Tuning a helical minibinder against a Flavobacteriaceae histidine kinase

The surface this binder covers is a long, mostly helical face of a histidine kinase from Flavobacteriaceae. Two stretches far apart in the sequence come together there, presenting aromatic and aliphatic side chains among charged and polar ones. The binder is a 65-residue protein built from three helices.

The target sequence, which may be one domain of the kinase: MENNHTTLSRPRKIEKLHWHIQHWKSDLQFLEDEIIFVEQLLNSNIFESNKSGMSDKLEDYLTRLATFNDRKTKVRLLISKHENQLGTVMESTNDNVITDFHHRHDDLELEVLDCTDNFKSLKAEIFNFVSGILKNRKSNTD

The starting binder: MESRRDREDRERFEELKEHYEFWRKVSRESGNGDLEPIFDYLMRSFERYSEFAPRYRDEFRELLR

Modelled complex:
């Protein structure tokens, strides 16, 4: 099998890994913006007059959101570490180093997907909770 | 590669549009009083998103009219 200058499979594979990493960073930035929105929603004056029965549910959501934000921060740090390790892989001729990096890349991709999916589920719960409160506050006819 | 980015940008736009449509429906059904901060936040979220996917800026602004 010849090795000629028009075969760019390894540089193209590394460029693809770099592109995935940049995309994950963008996904996490969007997720961070959404977390700020949901925090502002839960801390809004919507809840000021209805403290007693709602207080436990609201506190539960705020705790779950804070726990999720901690997880998101850990994933962001994993992405940053992974990006730094790509430089070492680019310079390596050791197949084990390259293979180990690809395994970590696949694991991290799954972690990012799981992170975004878990937030989507929590967000849906919170949106339904808040919408129910707003509908009940207006309701004279339910 | 370019197709993947376009798909993901479209998916993010559709998610913001779904949020807006959800809260607009809630506003109509519940009588609006406390929803202004939610719409303000959705506008700020969209403005930040349009820095990443400017092709959808006009579509989202039309939705808000």
């Amino acid at each position: 099998m010849e090795n000629n200058h028009t075969t760019l499979s390894r540089p193209r594979k590394i460029e693809k890994l770099h592109w995935h990493i940049q995309h994950w960073k963008s996904d996490l930035q969007f997720l961070e913006d959404e977390i700020i929105f949901v925090e502002q929603l839960l801390n809004s004056n919507i809840f000021e007059s209805n403290k007693s029965g709602m207080s436990d549910k609201l506190e539960d959501y705020l705790t779950r959101l804070a726990t999720f934000n901690d997880r998101k921060t850990k994933v962001r740090l994993l992405i940053s570490k992974h990006e730094n390790q790509l430089g070492t892989v680019m310079e390596s001729t050791n197949d084990n180093v390259i293979t180990d990096f690809h395994h970590r890349h696949d694991d991290l991709e799954l972690e990012v997907l799981d992170c975004t999916d878990n937030f989507k589920s929590l967000k849906a719960e919170i949106f339904n909770f808040v919408s129910g409160i707003l509908k009940n506050r207006k309701s004279n006819t339910d | 590669m370019e197709s993947r980015r376009d798909r993901e940008d479209r998916e993010r736009f559709e998610e913001l549009k779904e949020h807006y449509e959800f809260w607009r429906k809630v506003s109509r059904e519940s009588g609006n009083g406390d929803l202004e901060p939610i719409f303000d936040y959705l506008m700020r979220s969209f403005e930040r998103y349009s820095e990443f996917a400017p092709r959808y800026r006009d579509e989202f602004r039309e939705l808000l009219r």

Every structure and outcome here comes from a structural model, so the effects are plausible predictions that no experiment has checked. Each variant makes one replacement in the working design, meaning the best binder so far, and is compared with it.

Is there any binding benefit from Glu15→Tyr? Prediction: no benefit and no harm. On the binder's first helix, Glu15 forms a salt bridge with the target's Lys123 but also lies near the like-charged Glu34. Tyrosine hydrogen-bonds to Lys123 instead and rests against the target's Phe30 and Lys120, while the binder shifts position. Gains and losses seem to cancel, and glutamate stays.

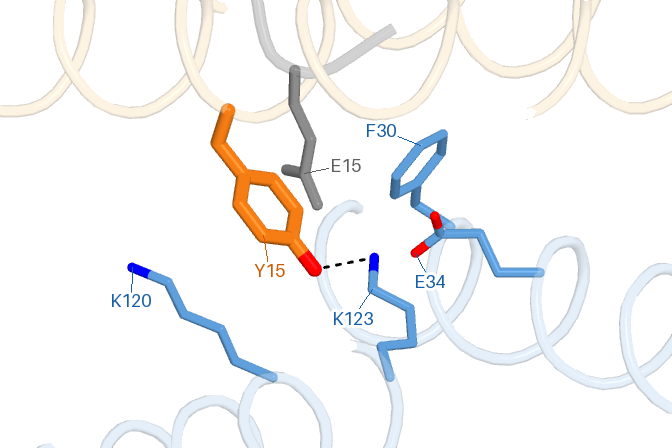
Glu15→Tyr near the target's Phe30, Glu34, Lys120 and Lys123, with the old side chain gray, the new one orange and target residues blue. These views use one predicted model apiece and draw its polar contacts as dashes; the text follows the consensus of the predictions, so the two can differ.

Is the binder worse after Trp23→Ala? Prediction: no, it binds far better. Trp23, also on the first helix, lies against the target's Leu41, Phe127 and Val130. With alanine the binder resettles, position 23 meets the target's Phe37, and the binder's Arg4 reaches the target's Trp19 and His23. The bulky ring may have been propping the helix out of a better position. Ala23 joins the working design.

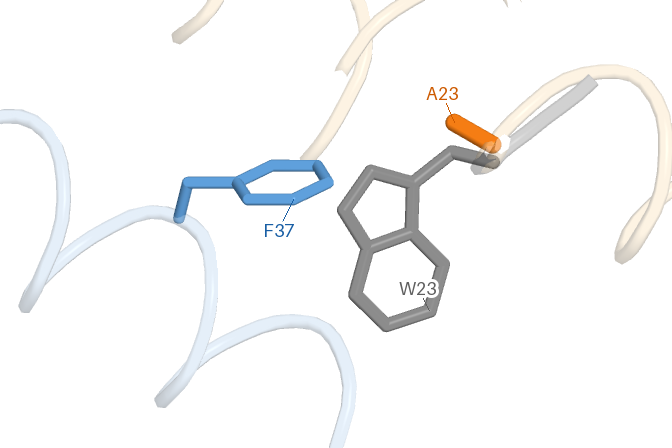
Trp23→Ala beside the target's Phe37, with the old binder laid onto the new pose.

True or false: Tyr49→Asp would cost the binder some of its binding? Prediction: true, and the loss is large. From the second helix, Tyr49 leans on the target's Phe30 and hydrogen-bonds to its backbone and to Asp33. Aspartate contacts the target's Ser26 instead, the pose moves, and the binder's Arg4 loses its partners. A short acid is probably a poor stand-in for a ring on this already acidic stretch.

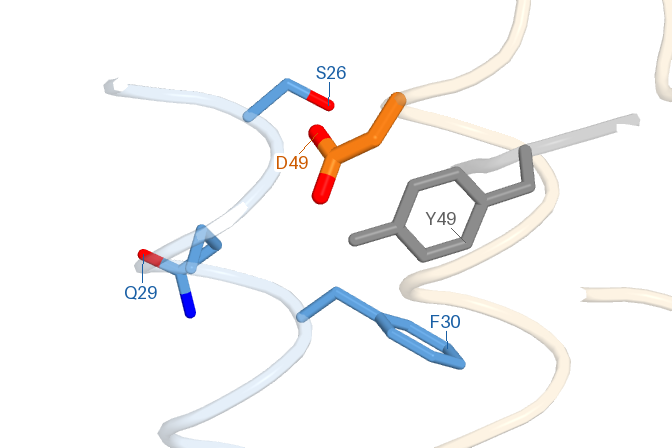
Tyr49→Asp with the target's Ser26, Gln29 and Phe30, the old binder overlaid on the new pose.

Would Arg5→Ser compromise the binder's hold? Prediction: unlikely; the hold probably tightens. Near the start of the first helix, neither the arginine nor the serine makes a lasting contact with the target. A few contacts elsewhere even disappear, including the hydrogen bond from the binder's Arg4 to the target's His23, so the interface does not explain the gain. Ser5 is carried forward.

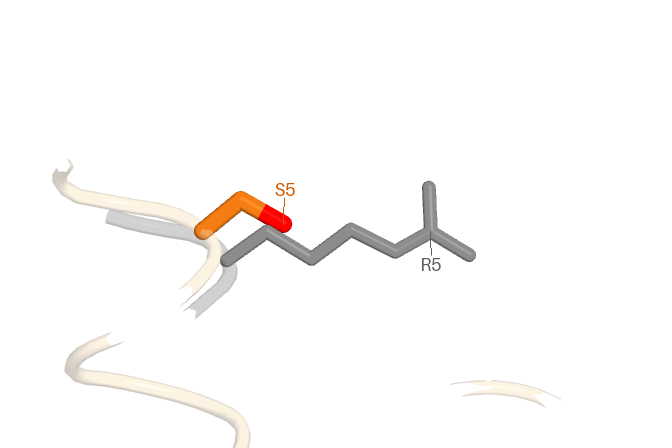
Arg5→Ser, with no target residue close enough to draw.

Should we expect the Tyr49→Leu variant to bind less well? Prediction: yes, much less well. At this stage the tyrosine lies against the target's Phe30 and Asp33, hydrogen-bonding to Asp33 and to the backbone of Gln29 and Phe30. Leucine keeps none of this. Since aspartate also fares badly, the position seems to need tyrosine's combination of reach, ring and hydroxyl.

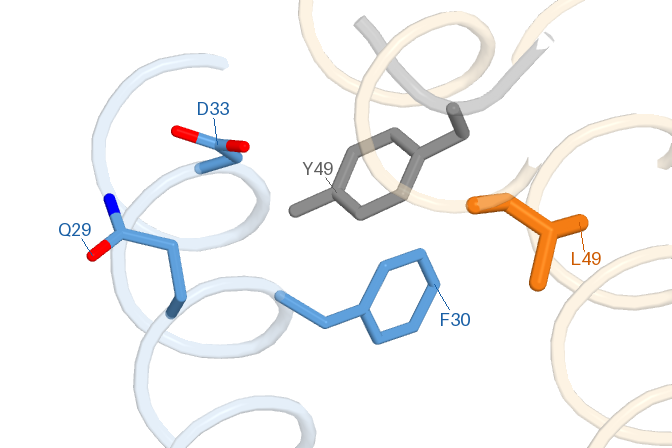
Tyr49→Leu near the target's Gln29, Phe30 and Asp33.

Does binding rise after Ile38→Phe? Prediction: no, it falls sharply. Ile38, on the second helix, nestles against the target's Phe37, Gln40 and Leu41. With phenylalanine the model finds no reliable placement for the binder, so there are no new contacts to interpret. A reasonable guess is that the ring is too large for a space isoleucine already fills.

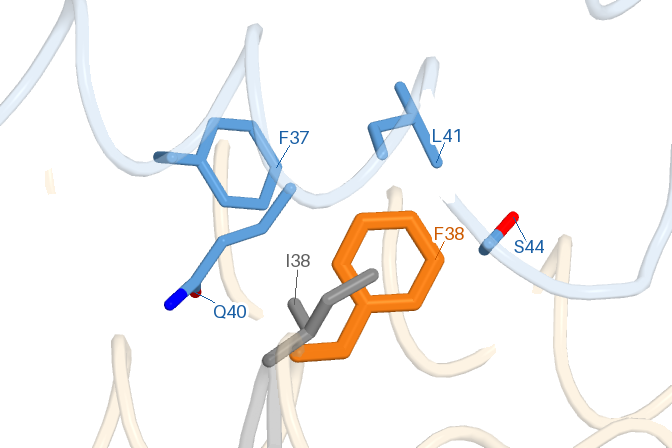
Ile38→Phe laid onto the earlier design's pose, with the target's Phe37, Gln40, Leu41 and Ser44.

Does Leu42→Phe bring any binding benefit? Prediction: none; it is a serious liability. One helical turn beyond Ile38, Leu42 also touches the target's Phe37. The phenylalanine finds no stable partner, and the binder's Glu29 and Tyr41 lose contact with the target's Leu134 and Gln40, respectively. Here too, a compact aliphatic side chain appears to fit better than a rigid ring.

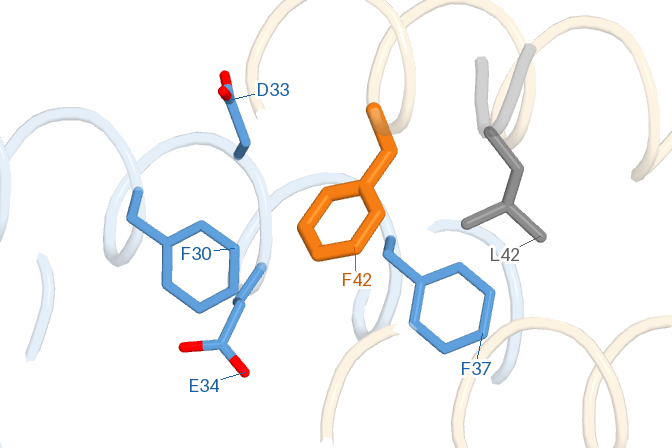
Leu42→Phe near the target's Phe30, Asp33, Glu34 and Phe37.

Does Arg12→Ala make this a worse binder? Prediction: yes, it binds worse. From the first helix, Arg12 forms a salt bridge with the target's Asp27, hydrogen-bonds to Ser26 and lies along Phe30. Alanine only grazes Phe30. Arginine probably suits this spot because its long stem can cover a ring while its charged tip reaches the polar groups next door.

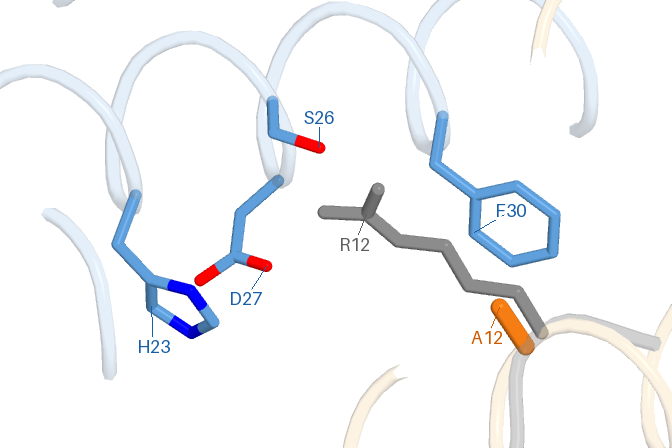
Arg12→Ala with the target's His23, Ser26, Asp27 and Phe30.

True or false: Glu18→Arg would give up some binding? Prediction: false; binding is retained. Glu18, on the first helix, only brushes the target's Lys123 and Phe127, and arginine makes no persistent contact. The original interaction is probably too marginal for a charge reversal to matter. The working design keeps Glu18.

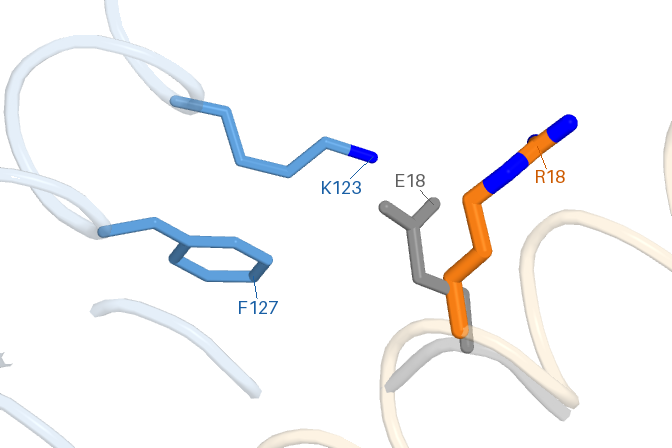
Glu18→Arg near the target's Lys123 and Phe127.

Would Leu16→Gly weaken the hold on the target? Prediction: yes, probably severely. Leu16 presses against the target's Phe30, and with glycine the model cannot settle on a bound arrangement. Glycine removes the hydrophobic contact and also tends to destabilize helices. Either effect could be responsible, and this variant cannot separate them.

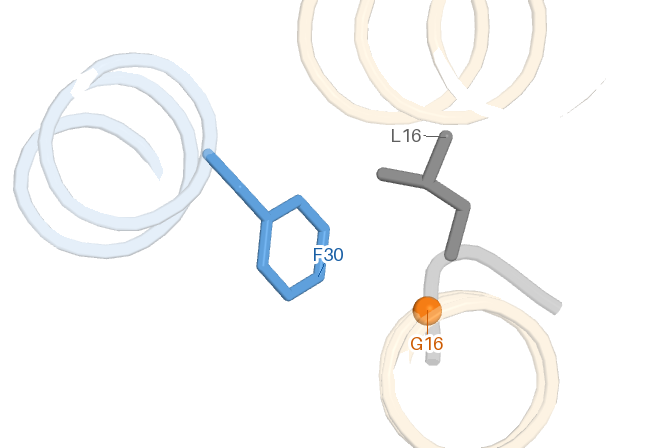
Leu16→Gly beside the target's Phe30.

Would one expect weaker binding from Arg4→Leu? Prediction: no, binding is comparable. At the tip of the first helix, Arg4 rests on the target's Trp19, and leucine does the same. Both offer a hydrocarbon surface to the ring, which suggests that the positive charge adds little. With nothing gained, Arg4 stays.

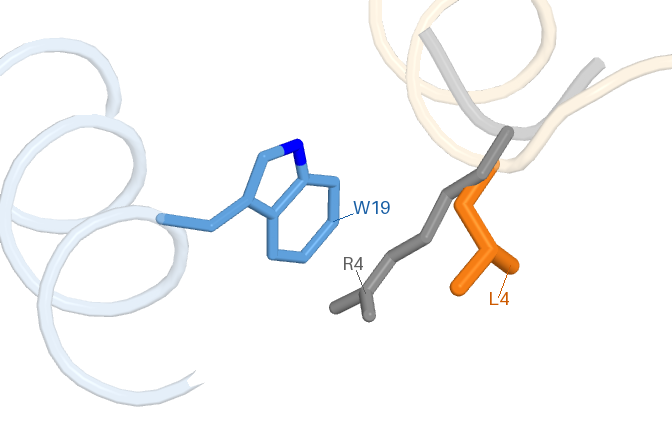
Arg4→Leu beside the target's Trp19.

Does binding go up with His19→Phe? Prediction: no, it drops steeply. Midway along the first helix, His19 sits against the target's Glu34 and Phe37 and hydrogen-bonds to Lys123. Phenylalanine extends the packing to the target's Val38 and Phe127 but cannot make that bond. The pose shifts, and the binder's Arg12 comes away from the target's Ser26 and Phe30. A polar ring seems better suited to lying between charged residues, even though the nonpolar one touches more.

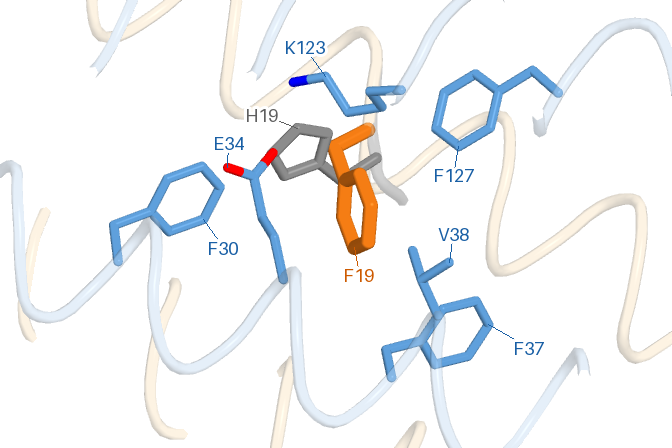
His19→Phe with the target's Phe30, Glu34, Phe37, Val38, Lys123 and Phe127, the old binder laid onto the new pose.

Is anything gained from Glu29→Leu? Prediction: nothing; it is a liability for binding. Late in the first helix, Glu29 touches the target's Leu134, and leucine keeps that contact, so packing does not account for the decline. The target's Arg137 and Lys138 are nearby and may favor a negative charge, although no salt bridge is seen.

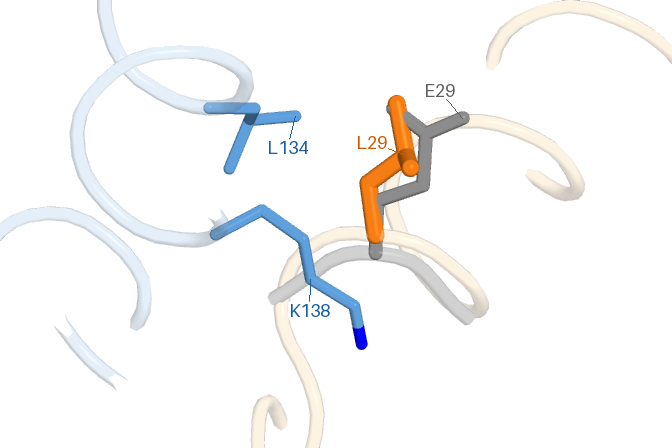
Glu29→Leu near the target's Leu134 and Lys138.

Is the binder any worse after Glu18→Lys? Prediction: no, it binds about the same. Like arginine before it, lysine gives up the glutamate's faint contact with the target's Lys123 and Phe127 and finds nothing in its place. The two results suggest that charge matters little at this position, and Glu18 remains.

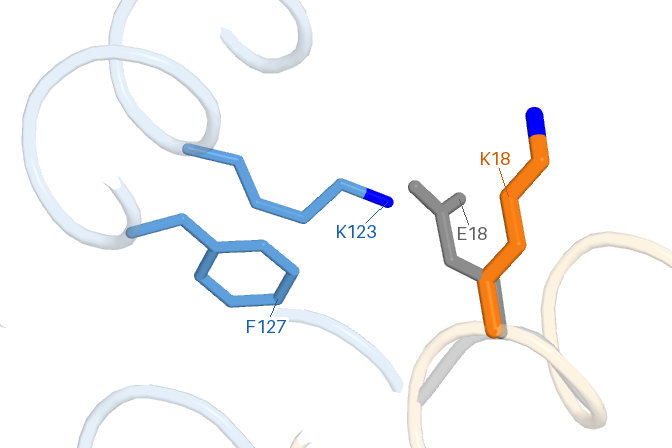
Glu18→Lys near the target's Lys123 and Phe127.

True or false: Glu29→Ala would cost some binding? Prediction: true, binding weakens. The contact with the target's Leu134 gives way to a backbone hydrogen bond with Arg137, and the binder's neighboring Ser30 loses its contacts with the target's Ile46 and Arg137. Leucine and alanine differ in size yet both fall short, which fits the idea that glutamate's charge or polarity is useful here.

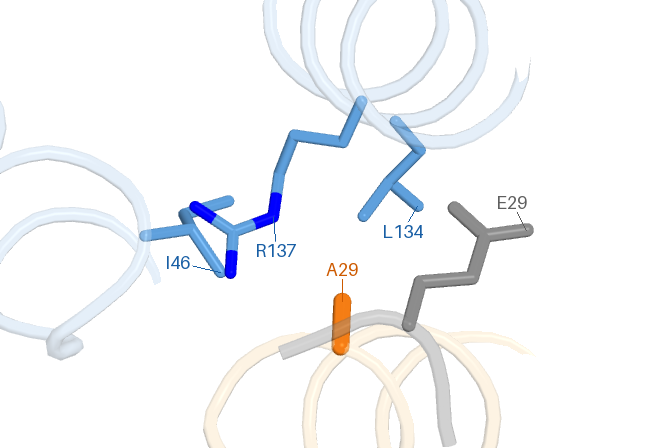
Glu29→Ala with the target's Ile46, Leu134 and Arg137, the old binder overlaid on the new pose.

Is Glu15→Thr likely to compromise the hold? Prediction: no, it probably tightens. Threonine gives up the salt bridge to the target's Lys123 but keeps the contact with Phe30, and it packs against Glu34, where glutamate faced a like charge. The binder's Ala23 also regains contact with the target's Phe37. Relief of repulsion may help, but tyrosine removed the same charge in the starting design without benefit, so threonine's small size may matter too. Thr15 enters the working design.

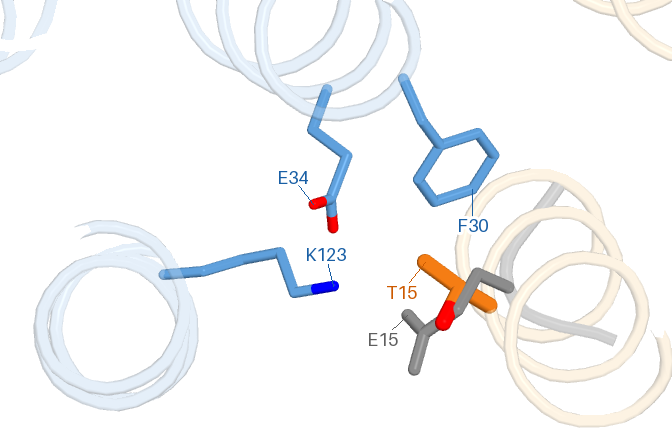
Glu15→Thr with the target's Phe30, Glu34 and Lys123.

Should the Lys25→Glu variant be expected to bind less well? Prediction: no, comparable binding is expected. Lys25, on the first helix, hydrogen-bonds to the target's Ser131, while glutamate has no regular partner. That bond is apparently worth little, perhaps because water can satisfy both groups just as well. Lys25 is kept.

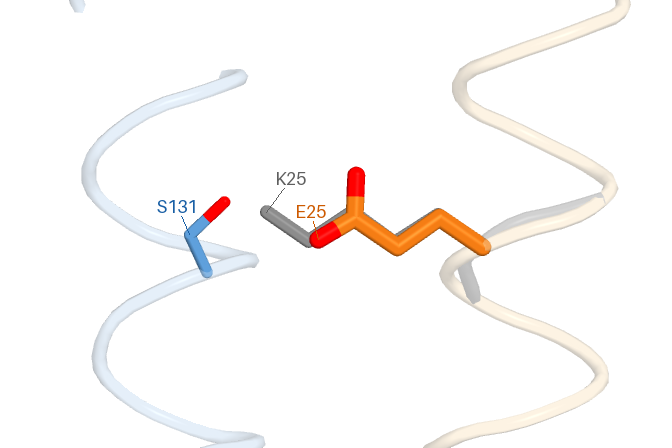
Lys25→Glu near the target's Ser131.

Does binding rise with Phe22→Asp? Prediction: no, it falls a long way. From the first helix, Phe22 covers the target's Leu41, Phe127 and Val130, the same residues Trp23 touched in the starting design. With aspartate, no trustworthy bound pose emerges. The likely reason is that a large hydrophobic contact is lost and a charge is left facing a surface that cannot solvate it.

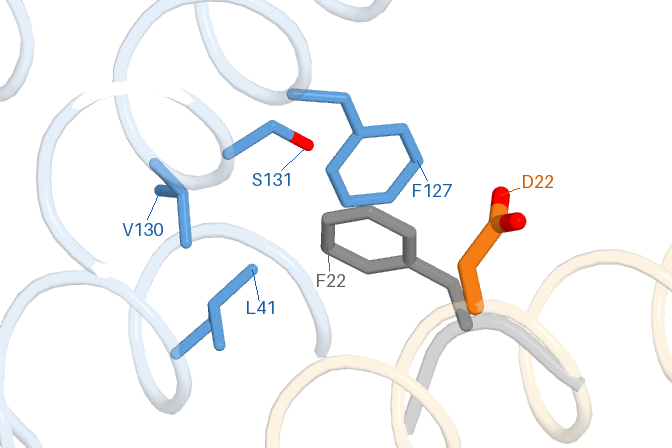
Phe22→Asp with the target's Leu41, Phe127, Val130 and Ser131.

Is there a binding benefit from Arg61→Glu? Prediction: neither benefit nor harm. Position 61 is on the binder's third helix, where neither side chain holds any contact with the target. The charge is probably too far from the interface to matter, and the replacement is not adopted.

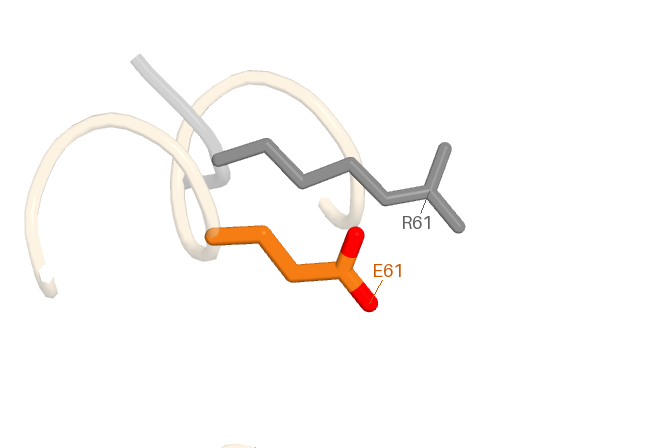
Arg61→Glu, with no target residue near enough to show.

The best design overall carries Arg5→Ser, Glu15→Thr and Trp23→Ala. It is predicted to bind far better than the starting binder, and its modelled interface is a confident one.

The final sequence: MESRSDREDRERFETLKEHYEFARKVSRESGNGDLEPIFDYLMRSFERYSEFAPRYRDEFRELLR

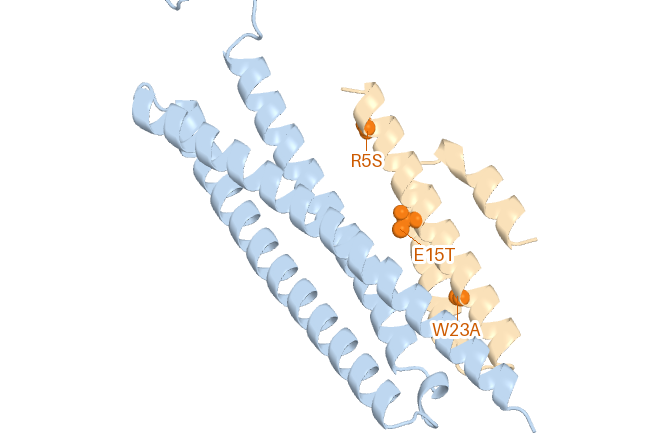
The whole final complex, with the target pale blue, the binder pale orange and the side chains that differ from the start as orange spheres.

For this target, the predictions favor a closely fitted hydrophobic strip. The binder's Phe22 covers the target's Leu41, Phe127 and Val130, with a small alanine next door at position 23. Leu16 supplies a hydrophobic partner for the target's Phe30, and the aliphatic Ile38 and Leu42 do the same for Phe37.

Around that strip, the predictions favor particular polar side chains on the binder: arginine at 12 for the target's Ser26 and Asp27, a small neutral threonine at 15 beside Glu34, histidine at 19 for Lys123, and glutamate at 29 near Leu134. Tyrosine is preferred at 49, since both replacements there do badly, although it is not among the firm contacts of the final model. Serine at 5 helps for reasons the contacts leave unclear, while binder positions 4, 18, 25 and 61 tolerate the replacements tried.

What the predictions disfavor is tryptophan at binder position 23, phenylalanine at 19, 38 or 42, glycine at 16, aspartate at 22 or 49, and stripping the charge from 12 or 29. On this surface, modelled binding seems to depend more on how well a side chain fits than on how much of the target it touches.